User: The target is antibiotic biosynthesis monooxygenase: MYIVMNELHVSPEKKKMLHQRFGKASTNMANVKGCLEFMFLSNEQDDKKEIVFTKWASKEDYQNWLSSESFAKAHRNSASSEEQKPTANANELHTYELIHHFQGE

The starting nanobody, numbered sequentially, is: QVQLQESGGGLVQPGGSLRLSCAASGFTISDYGMSWVRQAPGEGREWVSTITPFRGNTYYADSVKGRFTIARDNVKNTLYLLMDSLKSDDTAVYYCARASFIGGFYDYWGQGTQVTVSS

The two are predicted to dock like this:
Amino acid sequence: MYIVMNELHVSPEKKKMLHQRFGKASTNMANVKGCLEFMFLSNEQDDKKEIVFTKWASKEDYQNWLSSESFAKAHRNSASSEEQKPTANANELHTYELIHHFQGE
Amino acid sequence: QVQLQESGGGLVQPGGSLRLSCAASGFTISDYGMSWVRQAPGEGREWVSTITPFRGNTYYADSVKGRFTIARDNVKNTLYLLMDSLKSDDTAVYYCARASFIGGFYDYWGQGTQVTVSS
């Protein structure tokens, strides 16, 4: 299994828009082959940090999705949405191979 | 720090060609989706083209399909837009932008480069 975390650094005034977008993204990700979990996380100690967490059956499933038309189409549609201003000051993508896993009931 | 810097715009006659460049720093360009987006005077922004992370699949707006080519050079960490058969309707400021991996938005934008097509 393969874990992808994207740490977003966002200004507080843009969080509402971001939360709405990732609500929509969560629904879309439910239909993506190999995407097992999606979580959007807000850091309780730092209100400028958010994490998009995804869990994948394999690295290949993740890469297949990144190369897909649906990935490109999602970004095509947002280009005209007038969200002119940047800007995460830092936006860090971290990928992990899952070494040990336990799932509770 | 992530930066995107466009160049290569200019004045060109209808039917002419240009190559736009977008130098990326602070990240590896092949790890992210990259797009060209343009804005004509008095108009909203129009998506032009996208290249996907890793495999580099390419997609184009219908208005530019067959005339424009998006490409990247992973050694120079640079995105390109090769524009052929330019028309007056292509006159705009052209921005390069880095796609978020989820959420369908762009997290970094360049400052833009002006392309003017006039006879």

Model: All structures and outcomes here are computed, with each effect inferred by comparing predicted interfaces rather than measured.

User: What does p.Gly33Ala do in the binder's CDR1?

Model: It is predicted to be neutral. Glycine only grazes target Phe71, and the added methyl rests against that ring. Binder Pro53 loses its own contact with the ring, so the effects may cancel. The starting design remains the template, the best so far.

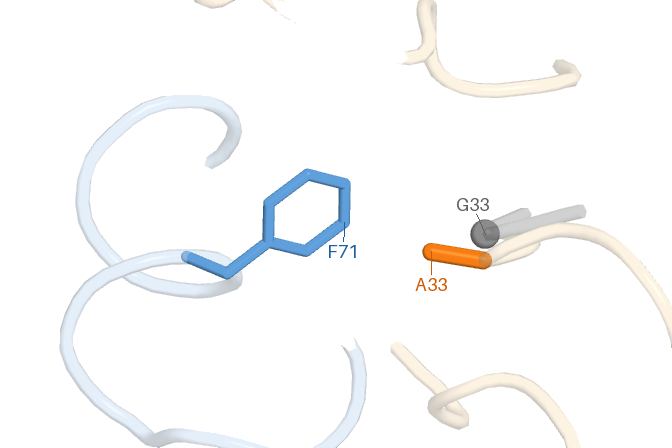
Close-up of p.Gly33Ala with target Phe71, showing the old side chain in gray, the new in orange and the target in blue. Each close-up shows one of several predicted models, with close polar atoms joined by dashes; the text follows the consensus of the predictions, so the two can differ.

User: And p.Gly103Ile in CDR3?

Model: It is predicted to be tolerated, leaving the template unchanged. Isoleucine firms up glycine's faint contact with target Ala25, but binder Ser100 loses a hydrogen bond to target His75, and binder Ile102 leaves target Trp65.

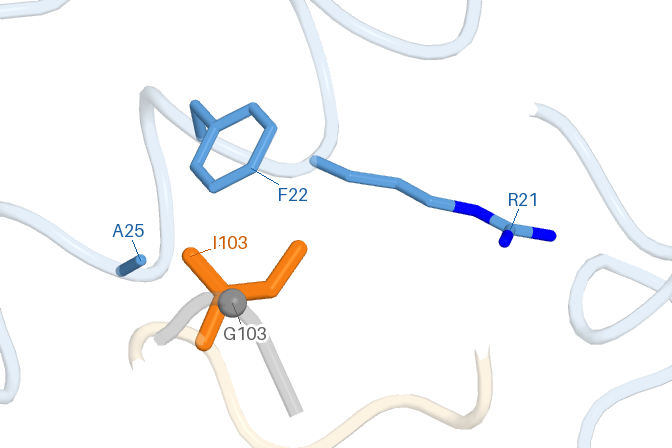
Mutation p.Gly103Ile with target Arg21, Phe22 and Ala25.

User: What about p.Ser100Ala in the same loop?

Model: The prediction is neutral, and the template stays. Removing the hydroxyl costs the side-chain hydrogen bond to target His75, while the backbone bond survives. The hydroxyl therefore looks dispensable.

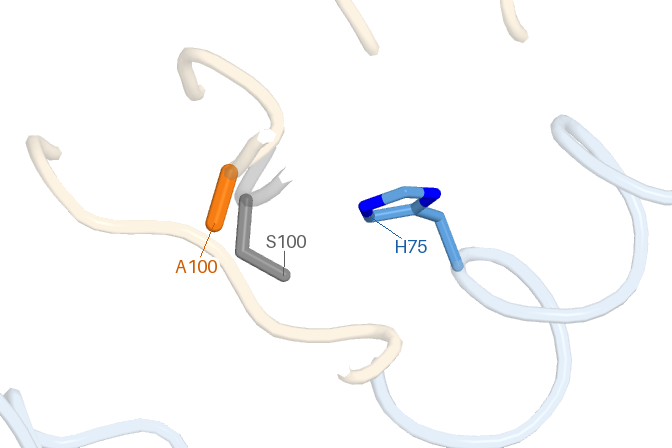
Mutation p.Ser100Ala with target His75.

User: How does p.Gly103Tyr fare?

Model: It is predicted to be tolerated, but is not adopted. The ring lies against target Ala25 and Asn28, reaching further than glycine. As with isoleucine, contacts lost by binder Ser100 and Ile102 may offset the gain.

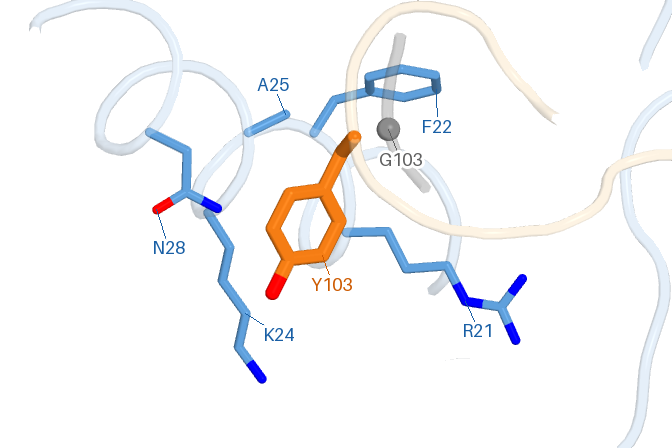
Mutation p.Gly103Tyr with target Phe22, Ala25 and Asn28.

User: What happens with p.Phe101Tyr, also in CDR3?

Model: This candidate is predicted to be advantageous and becomes the template. Tyrosine keeps phenylalanine's contacts with target Asn6, Leu66 and Leu93, adds Val4, Val52, Thr54, Tyr62 and Trp65, and hydrogen-bonds to Thr54 and Trp56. Its hydroxyl probably anchors the ring by finding polar partners in a largely hydrophobic pocket.

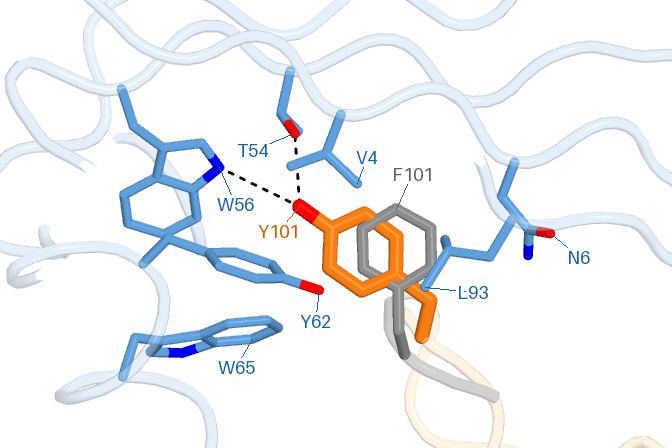
Mutation p.Phe101Tyr with target Thr54, Trp56, Tyr62 and Trp65.

User: And nearby p.Phe105Trp?

Model: It is predicted to be neutral, so phenylalanine stays. Both rings contact target Leu18, Arg21 and Phe22, and the backbone bond to target His75 persists. The extra bulk finds no new partner.

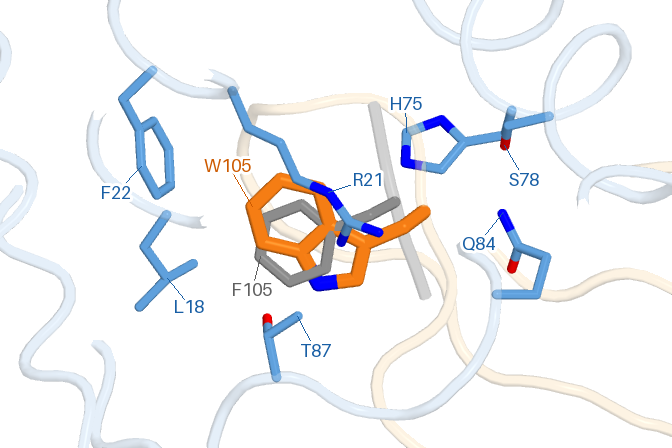
Mutation p.Phe105Trp with target Leu18, Arg21, Phe22 and His75.

User: What does p.Gly103Leu do?

Model: It is predicted to be deleterious and is dropped. Like glycine, leucine only skims the target. Meanwhile binder Ala99, Ser100 and Tyr101 lose interactions with target Phe71, His75 and Val52, respectively, suggesting that it disturbs the loop without compensation.

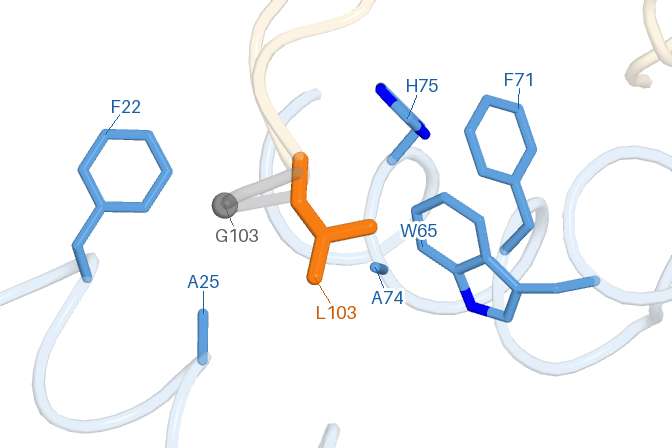
Mutation p.Gly103Leu with target Phe22, Ala25 and Ala74.

User: How about p.Ala99Met + p.Asp107Leu, toward either end of CDR3?

Model: The pair is predicted to be beneficial and enters the template. Methionine offers more nonpolar surface to alanine's partners, target Phe71 and His75. Leucine trades aspartate's hydrogen bond to target Asn91 for packing against Ala88, Ala90 and Asn91. Better packing may outweigh the hydrogen bonds also lost by binder Tyr106 and Tyr108, though neither mutation can be credited alone.

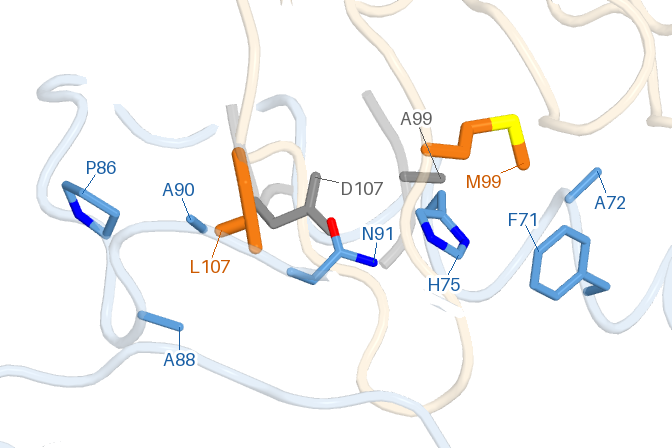
Mutations p.Ala99Met + p.Asp107Leu with target Phe71, His75, Ala88 and Asn91.

User: And p.Gly104Gln, midway between them?

Model: It is predicted to be damaging, so glycine stays. Glutamine keeps the backbone bond to target Ser78 and reaches Ala74. Other contacts shift both ways, with binder Tyr101 losing target Val52 and binder Thr50 gaining target Ala72, so they offer no clear explanation. Glycine's backbone freedom may matter here.

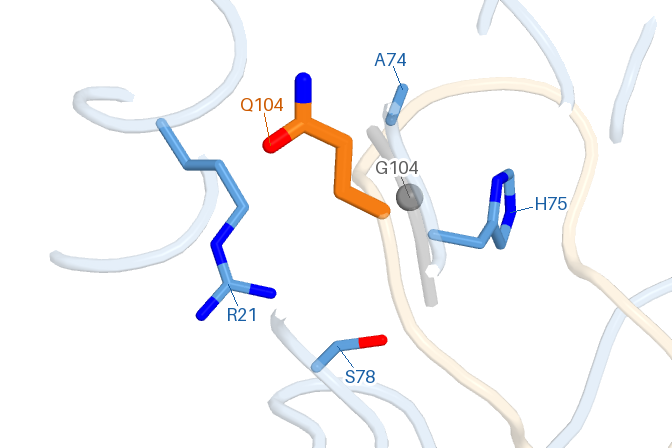
Mutation p.Gly104Gln with target Ala74, His75 and Ser78.

User: What comes of p.Tyr101Pro + p.Phe105Leu + p.Tyr108Asn in CDR3?

Model: Together they are predicted to be advantageous, giving a new template. Proline gives up tyrosine's hydrogen bonds and much of its packing, but retains target Tyr62 and Leu93 and gains a backbone bond to Trp65. Leucine keeps target Leu18 and Arg21 while losing Phe22 and Thr87. Asparagine loses tyrosine's hold on target Ala90 and Asn91, and binder Tyr32 now bonds to the latter.

So many losses make the gain hard to explain by contacts. Proline may stiffen the loop in a suitable shape, but its contribution is not isolated.

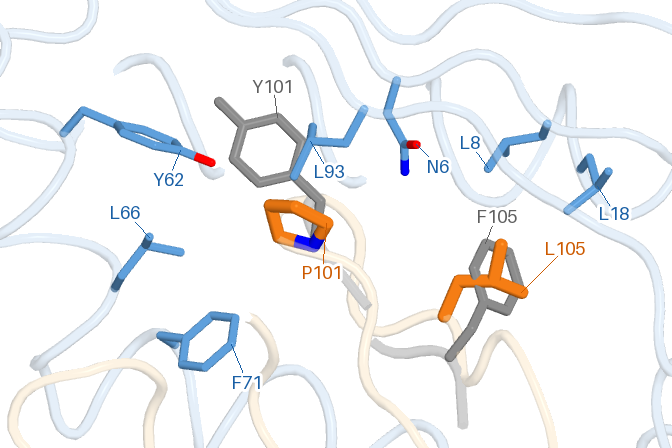
Mutations p.Tyr101Pro + p.Phe105Leu with target Leu18, Tyr62 and Leu93.

User: What about p.Tyr106Lys in that loop?

Model: It is predicted to be strongly deleterious and is discarded. Tyrosine lies against target His75 and Ala79 and bonds to the His75 backbone. The lysine candidate cannot be placed reliably, so its contacts are unknown. A flexible, charged chain may be a poor substitute for that ring.

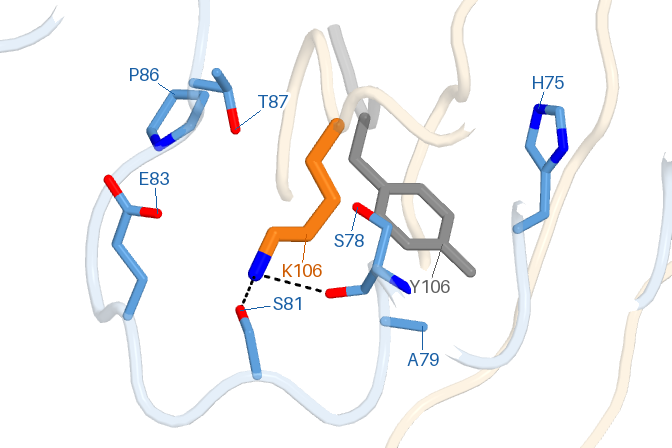
Mutation p.Tyr106Lys with target His75, Ser78 and Ala79.

User: How does p.Gly103Tyr fare on the current template?

Model: Here it is predicted to be severely damaging, and glycine stays. Tyrosine turns faint contacts into packing with target Ala25, Asn28 and Ala74, but binder Tyr32, Pro53 and Pro101 lose target Leu93, Phe71 and Tyr62, respectively. Since the starting design tolerates this mutation, the altered loop may be less able to accommodate bulk.

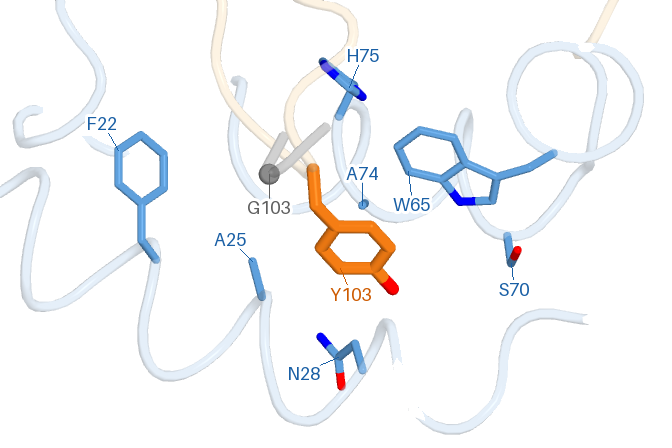
Mutation p.Gly103Tyr with target Ala25, Asn28 and Ala74.

User: And p.Tyr32Ala + p.Leu105Phe + p.Leu107Asp, across CDR1 and CDR3?

Model: This candidate is predicted to be highly deleterious, so the template stands. Alanine loses tyrosine's bond to target Asn91 and its packing with Leu93. Phenylalanine exchanges target Leu18 for Leu8 and Phe22, while aspartate replaces leucine's glancing contacts with hydrogen bonds to target Asn6 and Asn91. Those bonds apparently cannot compensate, although no single mutation can be blamed.

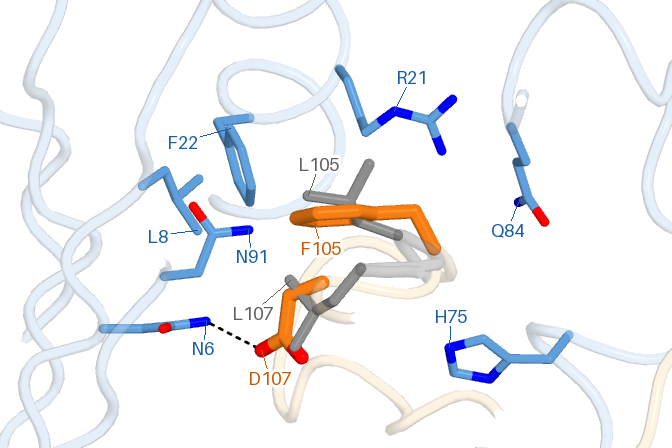
Mutations p.Leu105Phe + p.Leu107Asp with target Asn6, Leu8, Phe22 and Asn91.

User: What does p.Met99Leu do?

Model: It is predicted to be beneficial and joins the template. Leucine contacts target Phe71 and His75 just as methionine does, and binder Leu105 gains target Leu8. The branched, less flexible side chain may seat the loop better against those rings.

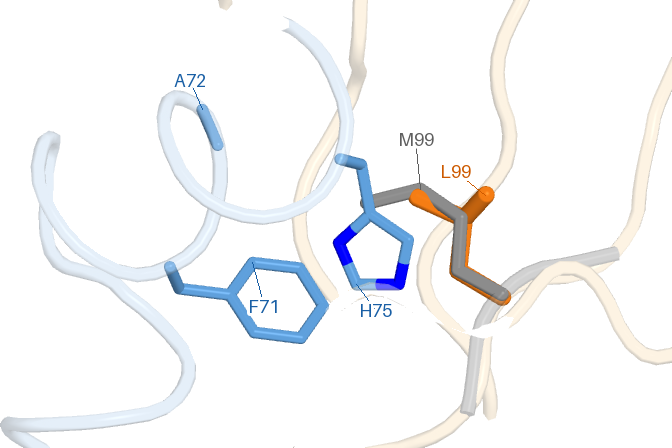
Mutation p.Met99Leu with target Phe71, Ala72 and His75.

User: How about p.Leu99Met + p.Pro101Ser + p.Leu105Phe?

Model: The combination is predicted to be strongly damaging and is not kept. Methionine retains leucine's partners. Serine preserves the backbone bond to target Trp65 but loses Tyr62 and Leu93, and phenylalanine loses target Leu8 and Leu18. Reduced hydrophobic packing and a looser loop are plausible joint causes.

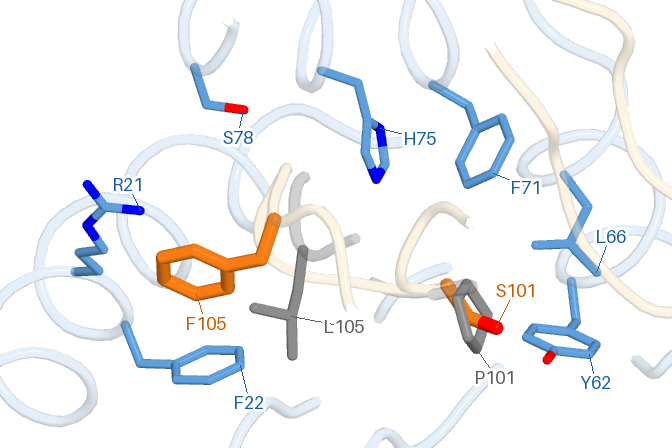
Mutations p.Pro101Ser + p.Leu105Phe with target Arg21, Phe22 and Tyr62.

User: And p.Asn57Gln in CDR2?

Model: It is predicted to be tolerated, leaving the template as it is. The longer amide loses asparagine's hydrogen bond to the backbone of target Ser67 and merely brushes that residue, suggesting that the bond contributes little.

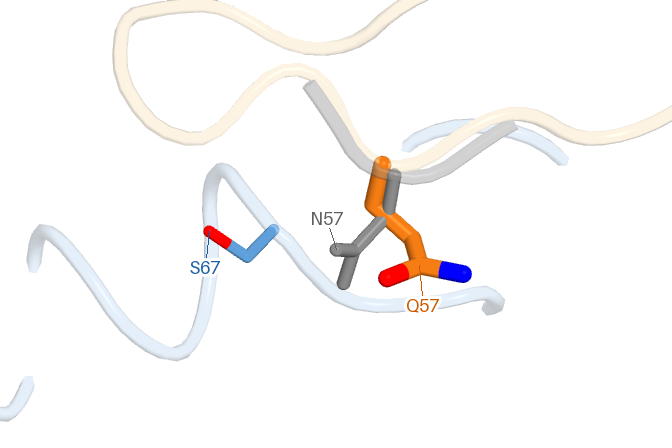
Mutation p.Asn57Gln with target Ser67.

User: Which design is best overall?

Model: The template carrying p.Ala99Leu + p.Phe101Pro + p.Phe105Leu + p.Asp107Leu + p.Tyr108Asn is predicted to be far better than the start, with a confidently modelled interface: QVQLQESGGGLVQPGGSLRLSCAASGFTISDYGMSWVRQAPGEGREWVSTITPFRGNTYYADSVKGRFTIARDNVKNTLYLLMDSLKSDDTAVYYCARLSPIGGLYLNWGQGTQVTVSS

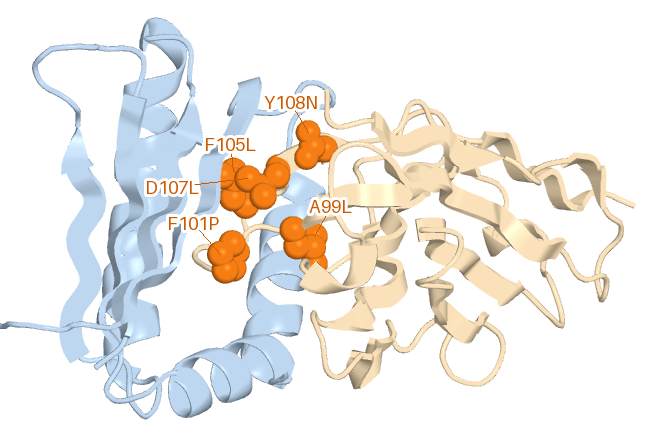
The whole final complex, with the target pale blue, the binder pale orange and side chains differing from the start as orange spheres.

User: What does this target want from a binder?

Model: The predictions favor a largely hydrophobic CDR3 secured by backbone hydrogen bonds to target Trp65, His75 and Ser78. They prefer leucine at binder position 99 against target Phe71 and His75. In combination, they favor proline at 101 against target Tyr62 and Leu93, and leucine at 105 against target Leu8, Leu18, Arg21 and Phe22.

They also favor keeping binder Tyr106 against target His75 and Ala79, and possibly binder Tyr32 against target Leu93. Binder Ile102 sits among target Met29, Phe38 and Trp65, though no mutation tests it, and CDR2 adds contacts around target Leu66 and Ser67.

The changes to avoid in this modelled binder are bulk in place of Gly103, glutamine in place of Gly104, and lysine at 106. Extra contacts at one position seem to count for little when they unsettle the rest of the loop.